User: What surface of the target does this binder cover? The target is a lipid/polyisoprenoid-binding YceI-like domain-containing protein from Hymenobacter, and the binder is a 63-residue minibinder.

Target: MKHCYSWLCMALLLGVSSSASAQRYSTRTGSVSFFSVSIMEDIEAKTNQGAALLDMQTTQVAFAIPIRSFEFKRTLMQEHFNENYMESDRFPKATFKGRVTNLNVDQLHKGGAQRVNVEGDLTMHGVTRRVQTTGSLEIASGRLLVHTLFSVAPADYAIDVPLLVREHIGKVVTIRVSMACDPISPVTLAQP

Starting binder: MSRREFEDRAFELFKRFVNGEISLAEALAAVSEIAGGEDPLDALMDANEEYIDAMQRLEEEEQ

Predicted starting complex, target first:
Amino acid sequence: MKHCYSWLCMALLLGVSSSASAQRYSTRTGSVSFFSVSIMEDIEAKTNQGAALLDMQTTQVAFAIPIRSFEFKRTLMQEHFNENYMESDRFPKATFKGRVTNLNVDQLHKGGAQRVNVEGDLTMHGVTRRVQTTGSLEIASGRLLVHTLFSVAPADYAIDVPLLVREHIGKVVTIRVSMACDPISPVTLAQP
Amino acid sequence: MSRREFEDRAFELFKRFVNGEISLAEALAAVSEIAGGEDPLDALMDANEEYIDAMQRLEEEEQ
Repeated sequence: MKHCYSWLCMALLLGVSSSASAQRYSTRTGSVSFFSVSIMEDIEAKTNQGAALLDMQTTQVAFAIPIRSFEFKRTLMQEHFNENYMESDRFPKATFKGRVTNLNVDQLHKGGAQRVNVEGDLTMHGVTRRVQTTGSLEIASGRLLVHTLFSVAPADYAIDVPLLVREHIGKVVTIRVSMACDPISPVTLAQP
Repeated sequence: MSRREFEDRAFELFKRFVNGEISLAEALAAVSEIAGGEDPLDALMDANEEYIDAMQRLEEEEQ
């Protein structure tokens, strides 16, 4: 009798813990792509190595991408991107640190997508700029889904891209971020 | 500071972040102070992988 009740309580605790509202989320497989919307040139690159930590209690977020993880259709363009434009040996990552400013956490846990404002510091090529953009947050099947679409001007980050600065090529690059982040469960560890 | 000592300190800071004792910004700043110019988010993400492995082992032992 006593041992049966103990196992039932234990099973219920495990079930409740796995479905509890998580406050922190992470991924190392965030998808990021960028493209230049200009004349008929197909300048596009993508990675799935975006790393993120998100704290829904403080609404703080941090994100990083290895510059060398971006894949281009053409090998020569990829070499130029790393060696001539981004200088990835010197500046191996693009990073973002910021926060979500209009997040309703209780509503987020009830489901449905929520349009949010994101603001913070974006660092690329050794240059830091304050950015403000919008995005979408949603909890679905226990994962935090993150989507943003925003633009940067390479010149703002001292990135010289001659093909992109010609009269018929756009001076702005569009960035798409799409992530499915997993919850991080807190644990009480024994003290030494 | 040795590499092992840095990793242990980053993992401790990550645990404090996960438990709500410090904010993400505080954890990143603290790691940055000891990293000597390395990317503090990478260090926390490495700690996160170690944490996930530890949590998985704890769940297996309780099953």

Reply: Its three helices cover a face of strands around target L53 and A62, bordered by R24, R28 and K93, plus a loop running through I184 and V187. All structures and outcomes here are computed, with each swap's effect inferred from a predicted interface rather than measured.

User: Call the best design so far the template. In the first trial, assume F14I/M45E is introduced. F14, in helix 1, rests on target I184; M45, in helix 3, lies against target T27, R28, A51 and L53. Is binding predicted to drop?

Reply: Yes, it is predicted to drop sharply, with no reliable placement of the binder. A charge beside target L53 may be costly, or isoleucine may fill less space than the ring. The template stays.

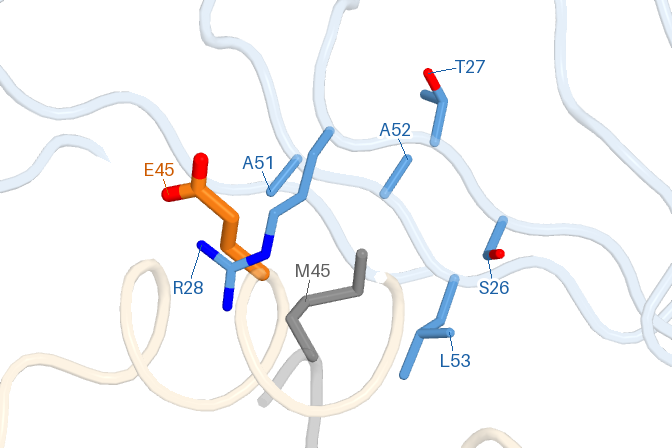
M45E overlaid on the earlier pose near target T27, R28, A51 and L53, with the old side chain gray, the new one orange and target residues blue. These views use one predicted model apiece and draw its polar contacts as dashes; the description keeps to bonds found in a majority of the models.

User: M55, in helix 3, rests on target V187. How is M55V predicted to bind compared with the template?

Reply: More tightly, so it becomes the template. Valine only grazes target V187 and L189, but binder Y51 and A54 now meet L189. The shorter side chain may let the loop settle closer.

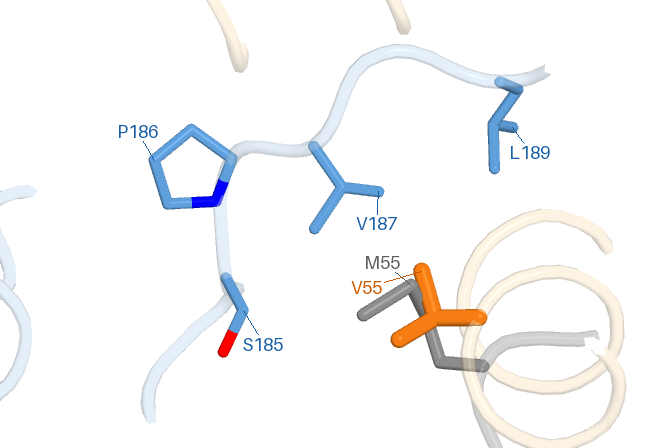
M55V beside target V187 and L189.

User: Does N19Q/E49D give the target a stronger predicted partner? N19, in helix 1, now just brushes target P186 and V187, while E49, in helix 3, forms a salt bridge with target R28.

Reply: Yes, a stronger one in the model, and both swaps carry forward. Q19 hydrogen-bonds to the backbone of target V187, and D49 keeps the salt bridge. Glutamine's extra reach plausibly helps, though neither swap is tried alone.

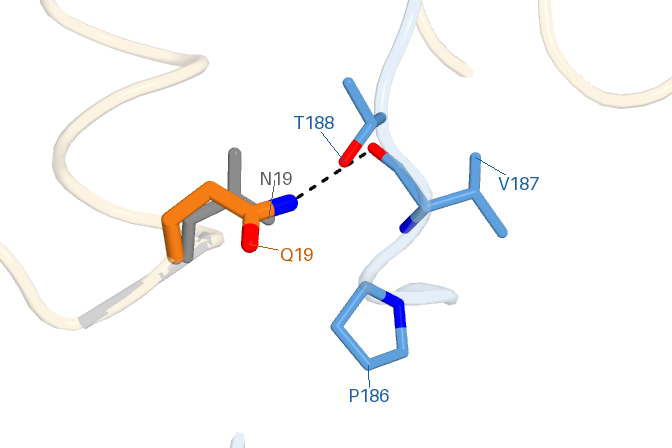
N19Q beside target P186, V187 and T188.

User: Suppose L41F/N48L goes into helix 3. L41 sits on target L53, A62, F63 and A64, and N48 hydrogen-bonds to target S26. Does predicted binding fall?

Reply: No, it is predicted to rise, and this becomes the template. F41 extends the coverage to target A51 and A52, while L48 trades the hydrogen bond for contact with target I184. Small alanines probably leave room for a ring, but this trial cannot divide the credit.

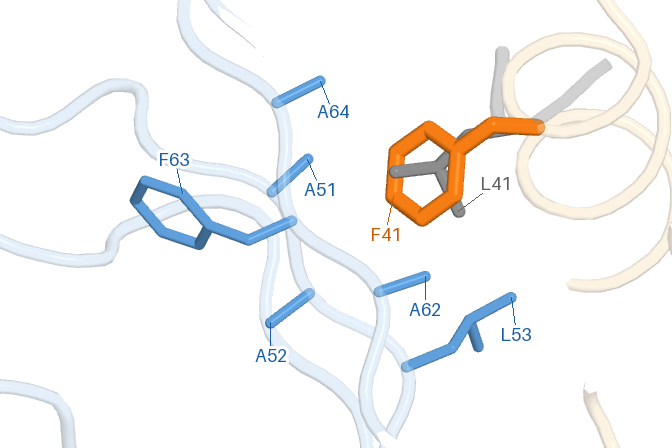
L41F over target A51, A52, L53, A62, F63 and A64.

User: L44, also in helix 3, leans on target L53. Describe how L44V compares with the template.

Reply: It is predicted to bind far more weakly and is dropped. Valine still touches target L53, while binder L24 and L28 lose contact with target D55 and K97, respectively. That hardly explains so large a fall; valine's shorter reach and poorer fit to helices may contribute.

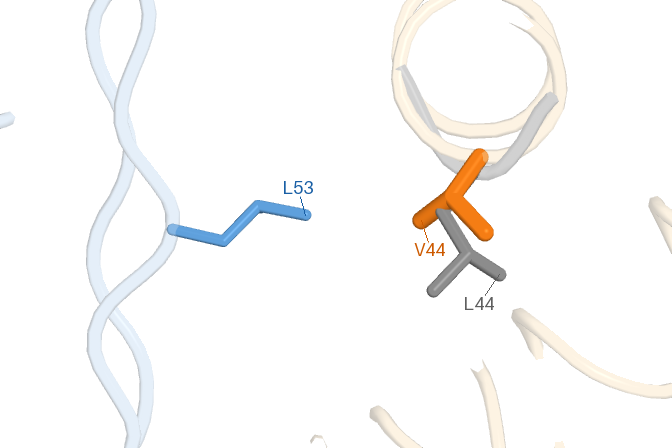
L44V beside target L53.

User: Could F41L/L58I make a stronger partner? F41 covers the target's alanine-rich patch, and L58, in helix 3, has no lasting target contact.

Reply: No, a weaker one is predicted, so the template holds. I58 reaches target L189, but L41 gives up target A51 and A52. The lost coverage may outweigh the new contact.

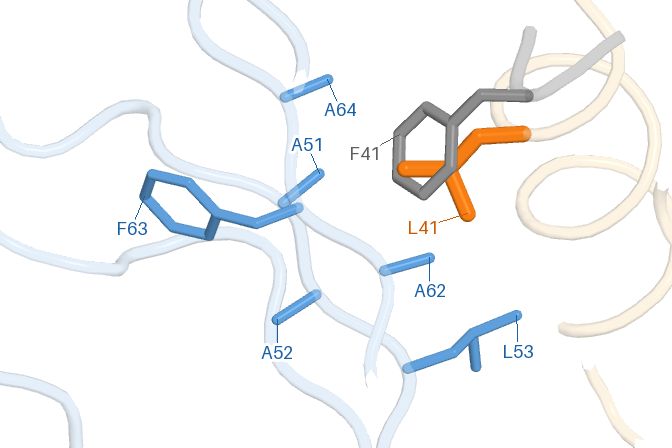
F41L over target A51, A52, L53, A62, F63 and A64.

User: V18, in helix 1, nestles against target I184 and P186. With V18L, is binding predicted to drop?

Reply: Yes, it is predicted to drop, and valine stays. L18 keeps I184 and gains a backbone hydrogen bond with target R24, but loses P186. Binder F14 and Q19 also lose their hold on that loop, suggesting that the larger side chain nudges it away.

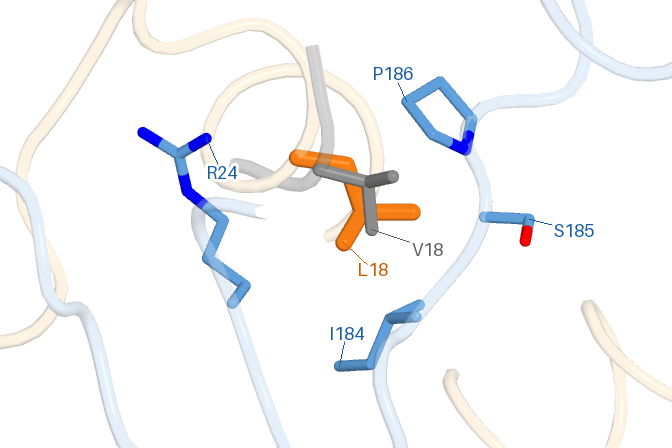
V18L among target R24, I184, S185 and P186.

User: M45 now lies against target R28 and L53, with a backbone hydrogen bond to R28. How does M45A compare?

Reply: Its predicted binding is much weaker, so methionine stays. Alanine scarcely reaches R28 and leaves L53 altogether. The position seems to need a long nonpolar chain spanning the leucine and the arginine's stem.

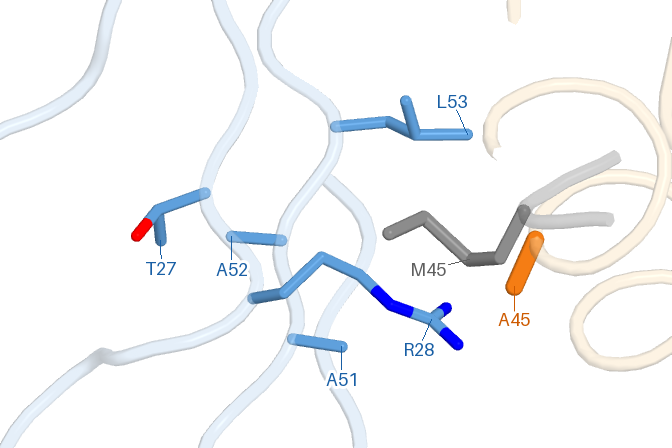
M45A near target T27, R28, A51 and L53.

User: Is F17R/Q19R, in helix 1, a stronger partner? F17 rests on target R24 and D55, with a backbone hydrogen bond to R24, and Q19 bonds to the backbone of target V187.

Reply: No, a far weaker one by prediction, with no dependable pose, and it is set aside. Added positive charge near target R24 may be repelled, and losing the ring may loosen packing. Either swap could be responsible.

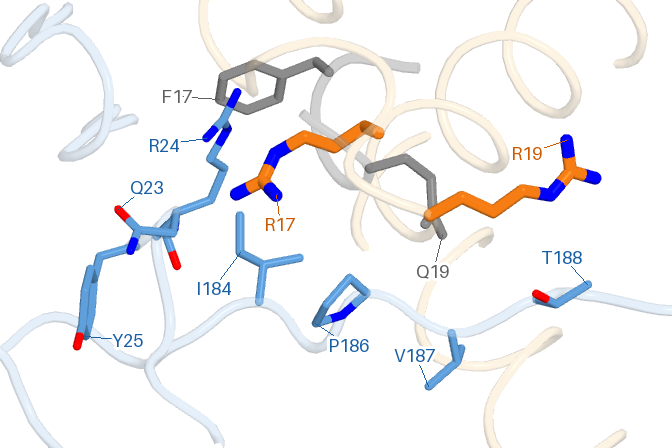
F17R/Q19R overlaid on the earlier pose near target R24, I184, P186 and V187.

User: Binder loop residue D39 forms a salt bridge with target K93, and F41 covers the patch around target L53. Assume D39S/F41D is introduced. Does predicted binding drop?

Reply: Yes, predicted binding drops steeply, and the model finds no convincing arrangement. Serine cannot form the salt bridge, and aspartate would put a charge on a nonpolar surface; both could hurt. The template is unchanged.

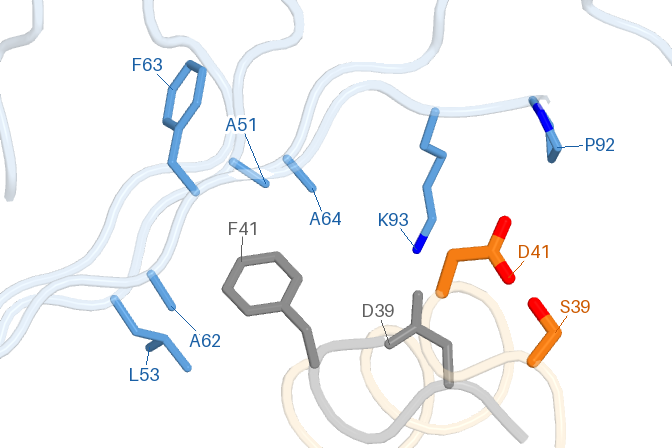
D39S/F41D overlaid on the earlier pose near target L53, A62, A64 and K93.

User: Describe how I22V/F41L binds relative to the template. I22, in the binder's first loop, makes a backbone hydrogen bond with target R24, and F41 spans the alanine-rich patch.

Reply: More weakly, the model predicts, so neither swap is kept. V22 has no persistent target contact, and L41 again misses target A51 and A52. The recurring F41L is a suspect, though I22V could contribute.

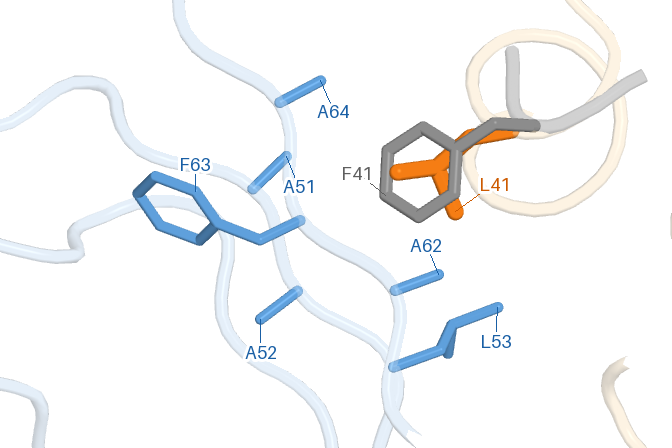
F41L against target A51, A52, L53, A62, F63 and A64.

User: E61, near the end of helix 3, has no consistent target contact. Does E61R make a stronger partner?

Reply: No, a roughly equivalent one is predicted, and the template stays. Arginine finds no lasting contact either, so the charge here probably matters little.

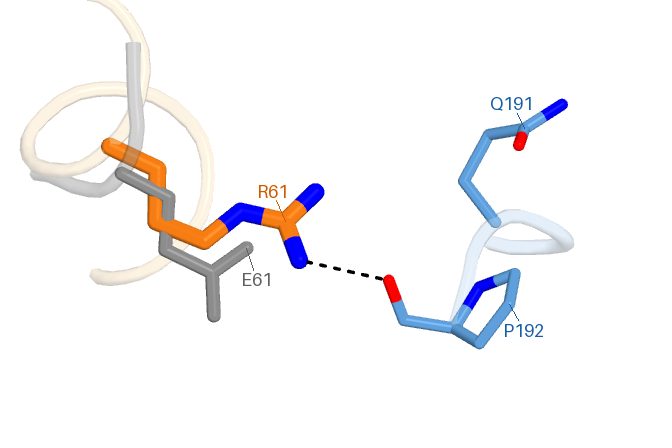
E61R with target Q191 and P192.

User: Assume that same glutamate is swapped for proline, E61P. Is binding predicted to drop?

Reply: No, it is predicted to stay about level, leaving the template as it is. P61 stays clear of the target, while binder L58 picks up target L189. Proline disrupts helices, but so near the terminus it probably disturbs little.

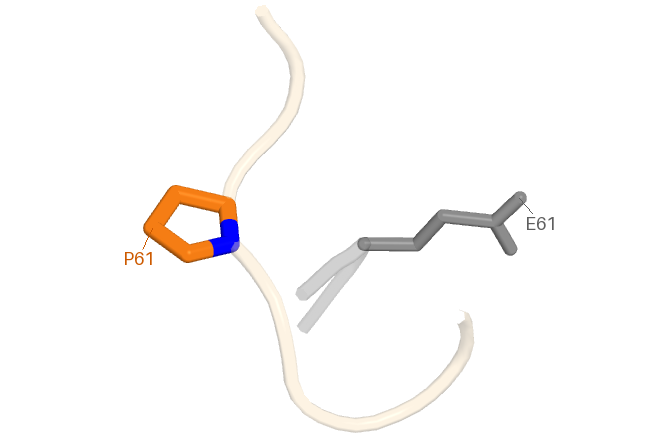
E61P with the old binder overlaid on the new pose and no target residue close enough to draw.

User: F14 still rests on target I184. How does F14Y compare with the template?

Reply: It is predicted to bind far more weakly and is discarded. Tyrosine only skims I184, and binder S23 and L24 lose contact with target T58 and D55, respectively. The added hydroxyl may be too polar or too bulky for this spot.

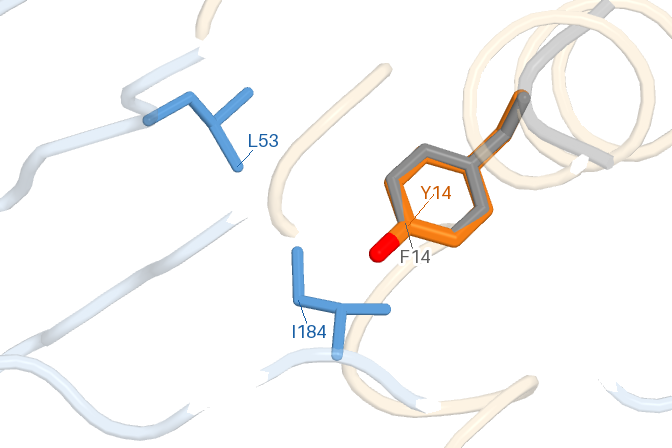
F14Y near target L53 and I184.

User: Would Q19W/Y51V be a stronger partner? Q19 bonds to the backbone of target V187. Y51, in helix 3, lies along target I184, S185 and L189 and hydrogen-bonds to the backbone of S185 and V187.

Reply: No, a much weaker one is predicted, without a trustworthy pose, so both original residues stay. Valine lacks tyrosine's ring and hydroxyl, and tryptophan may crowd the loop. Their separate effects are unknown.

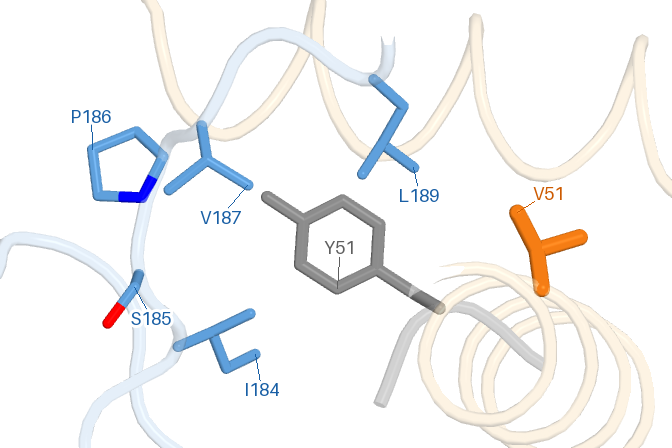
Y51V overlaid on the earlier pose near target I184, S185, V187 and L189.

User: Take F41L alone, replacing the ring that covers target A51 through L53 and A62 through A64. Is binding predicted to drop?

Reply: Yes, it is predicted to drop, and F41 stays. Leucine loses target A51 and A52, and binder S23 and L24 lose contact with target T58 and D55. This isolates a predicted benefit of phenylalanine, probably from its broader face, and could account for the earlier declines involving F41L.

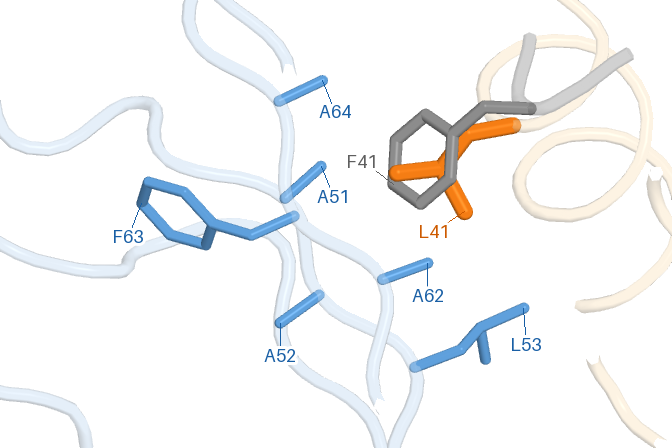
F41L alone over target A51, A52, L53, A62, F63 and A64.

User: L24, in helix 2, sits among target L53, D55, Q60, V61 and A62, with backbone hydrogen bonds to D55 and Q60. M45 spans target R28 and L53. How does L24K/M45N compare?

Reply: Predicted binding is far weaker, no credible pose emerges, and the template holds. Both swaps put polar groups where nonpolar chains cover target L53. That fits the other losses involving binder position 45, though only M45A isolates it.

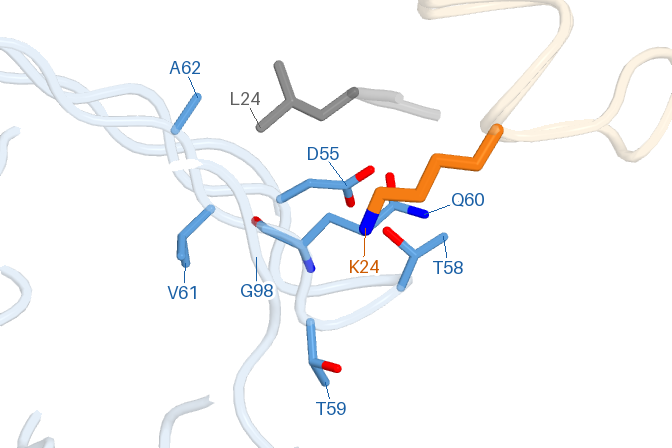
L24K overlaid on the earlier pose near target D55, Q60, V61 and A62.

User: Does V18W/A25Q give a stronger partner? V18 touches target I184 and P186, and A25, in helix 2, makes a backbone hydrogen bond with target Q60.

Reply: No, the prediction is a far weaker one, and it is not kept. W18 adds contact with target R24 and S185, and Q25 leans on Q60. Yet binder F14 and Q19 lose the target loop, as with V18L. Bulk at position 18 may displace them, although A25Q could share the blame.

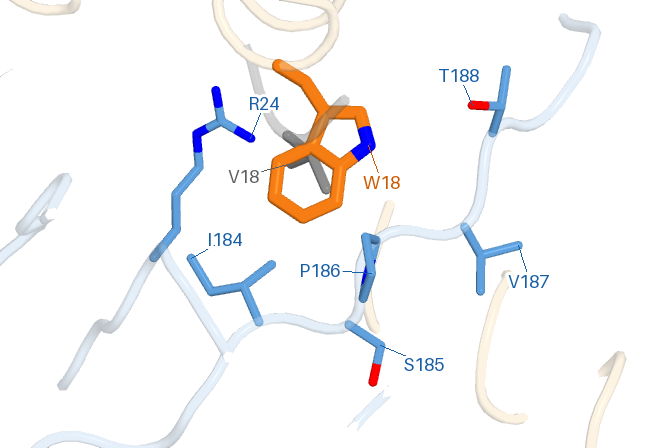
V18W among target R24, I184, S185, P186 and V187.

User: Which design comes out best overall?

Reply: The one carrying N19Q/L41F/N48L/E49D/M55V. It is predicted to bind far better than the start, with a confidently modelled interface.

Final binder: MSRREFEDRAFELFKRFVQGEISLAEALAAVSEIAGGEDPFDALMDALDEYIDAVQRLEEEEQ

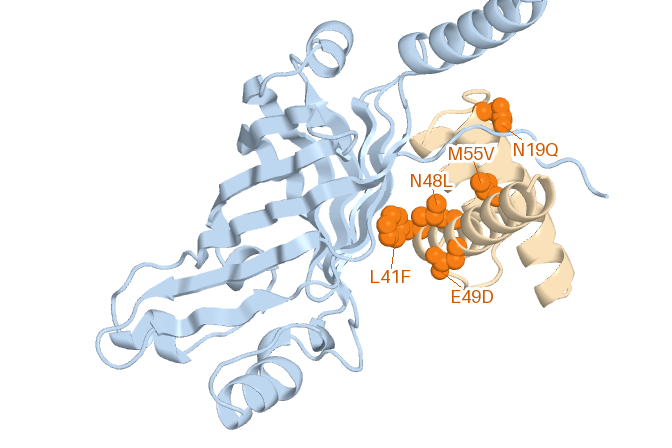
The whole final complex, with the target pale blue, the binder pale orange and side chains that differ from the start as orange spheres.

User: What does this target want from a binder?

Reply: The predictions favor nonpolar cover over the strands around target L53: an aromatic ring at binder position 41, leucine at 44 and a long chain like methionine at 45. Binder L24 completes that cover and F17 rests on target R24, though both are changed only in pairs.

Along the target loop from I184 to L189, they favor phenylalanine at binder position 14 and compact valines at 18 and 55. The best design also has L48 on target I184, with Q19 and Y51 hydrogen-bonding to the loop's backbone. At the rim, binder D39 and D42 pair with target K93, and D46 and D49 with target R28. None of these last assignments is tested alone.

The predictions argue against shrinking binder positions 41, 44 or 45, enlarging 18, adding a hydroxyl at 14 and, less directly, placing charged or polar groups over the nonpolar patch. Binder position 61 tolerates both swaps tried, with no clear predicted gain.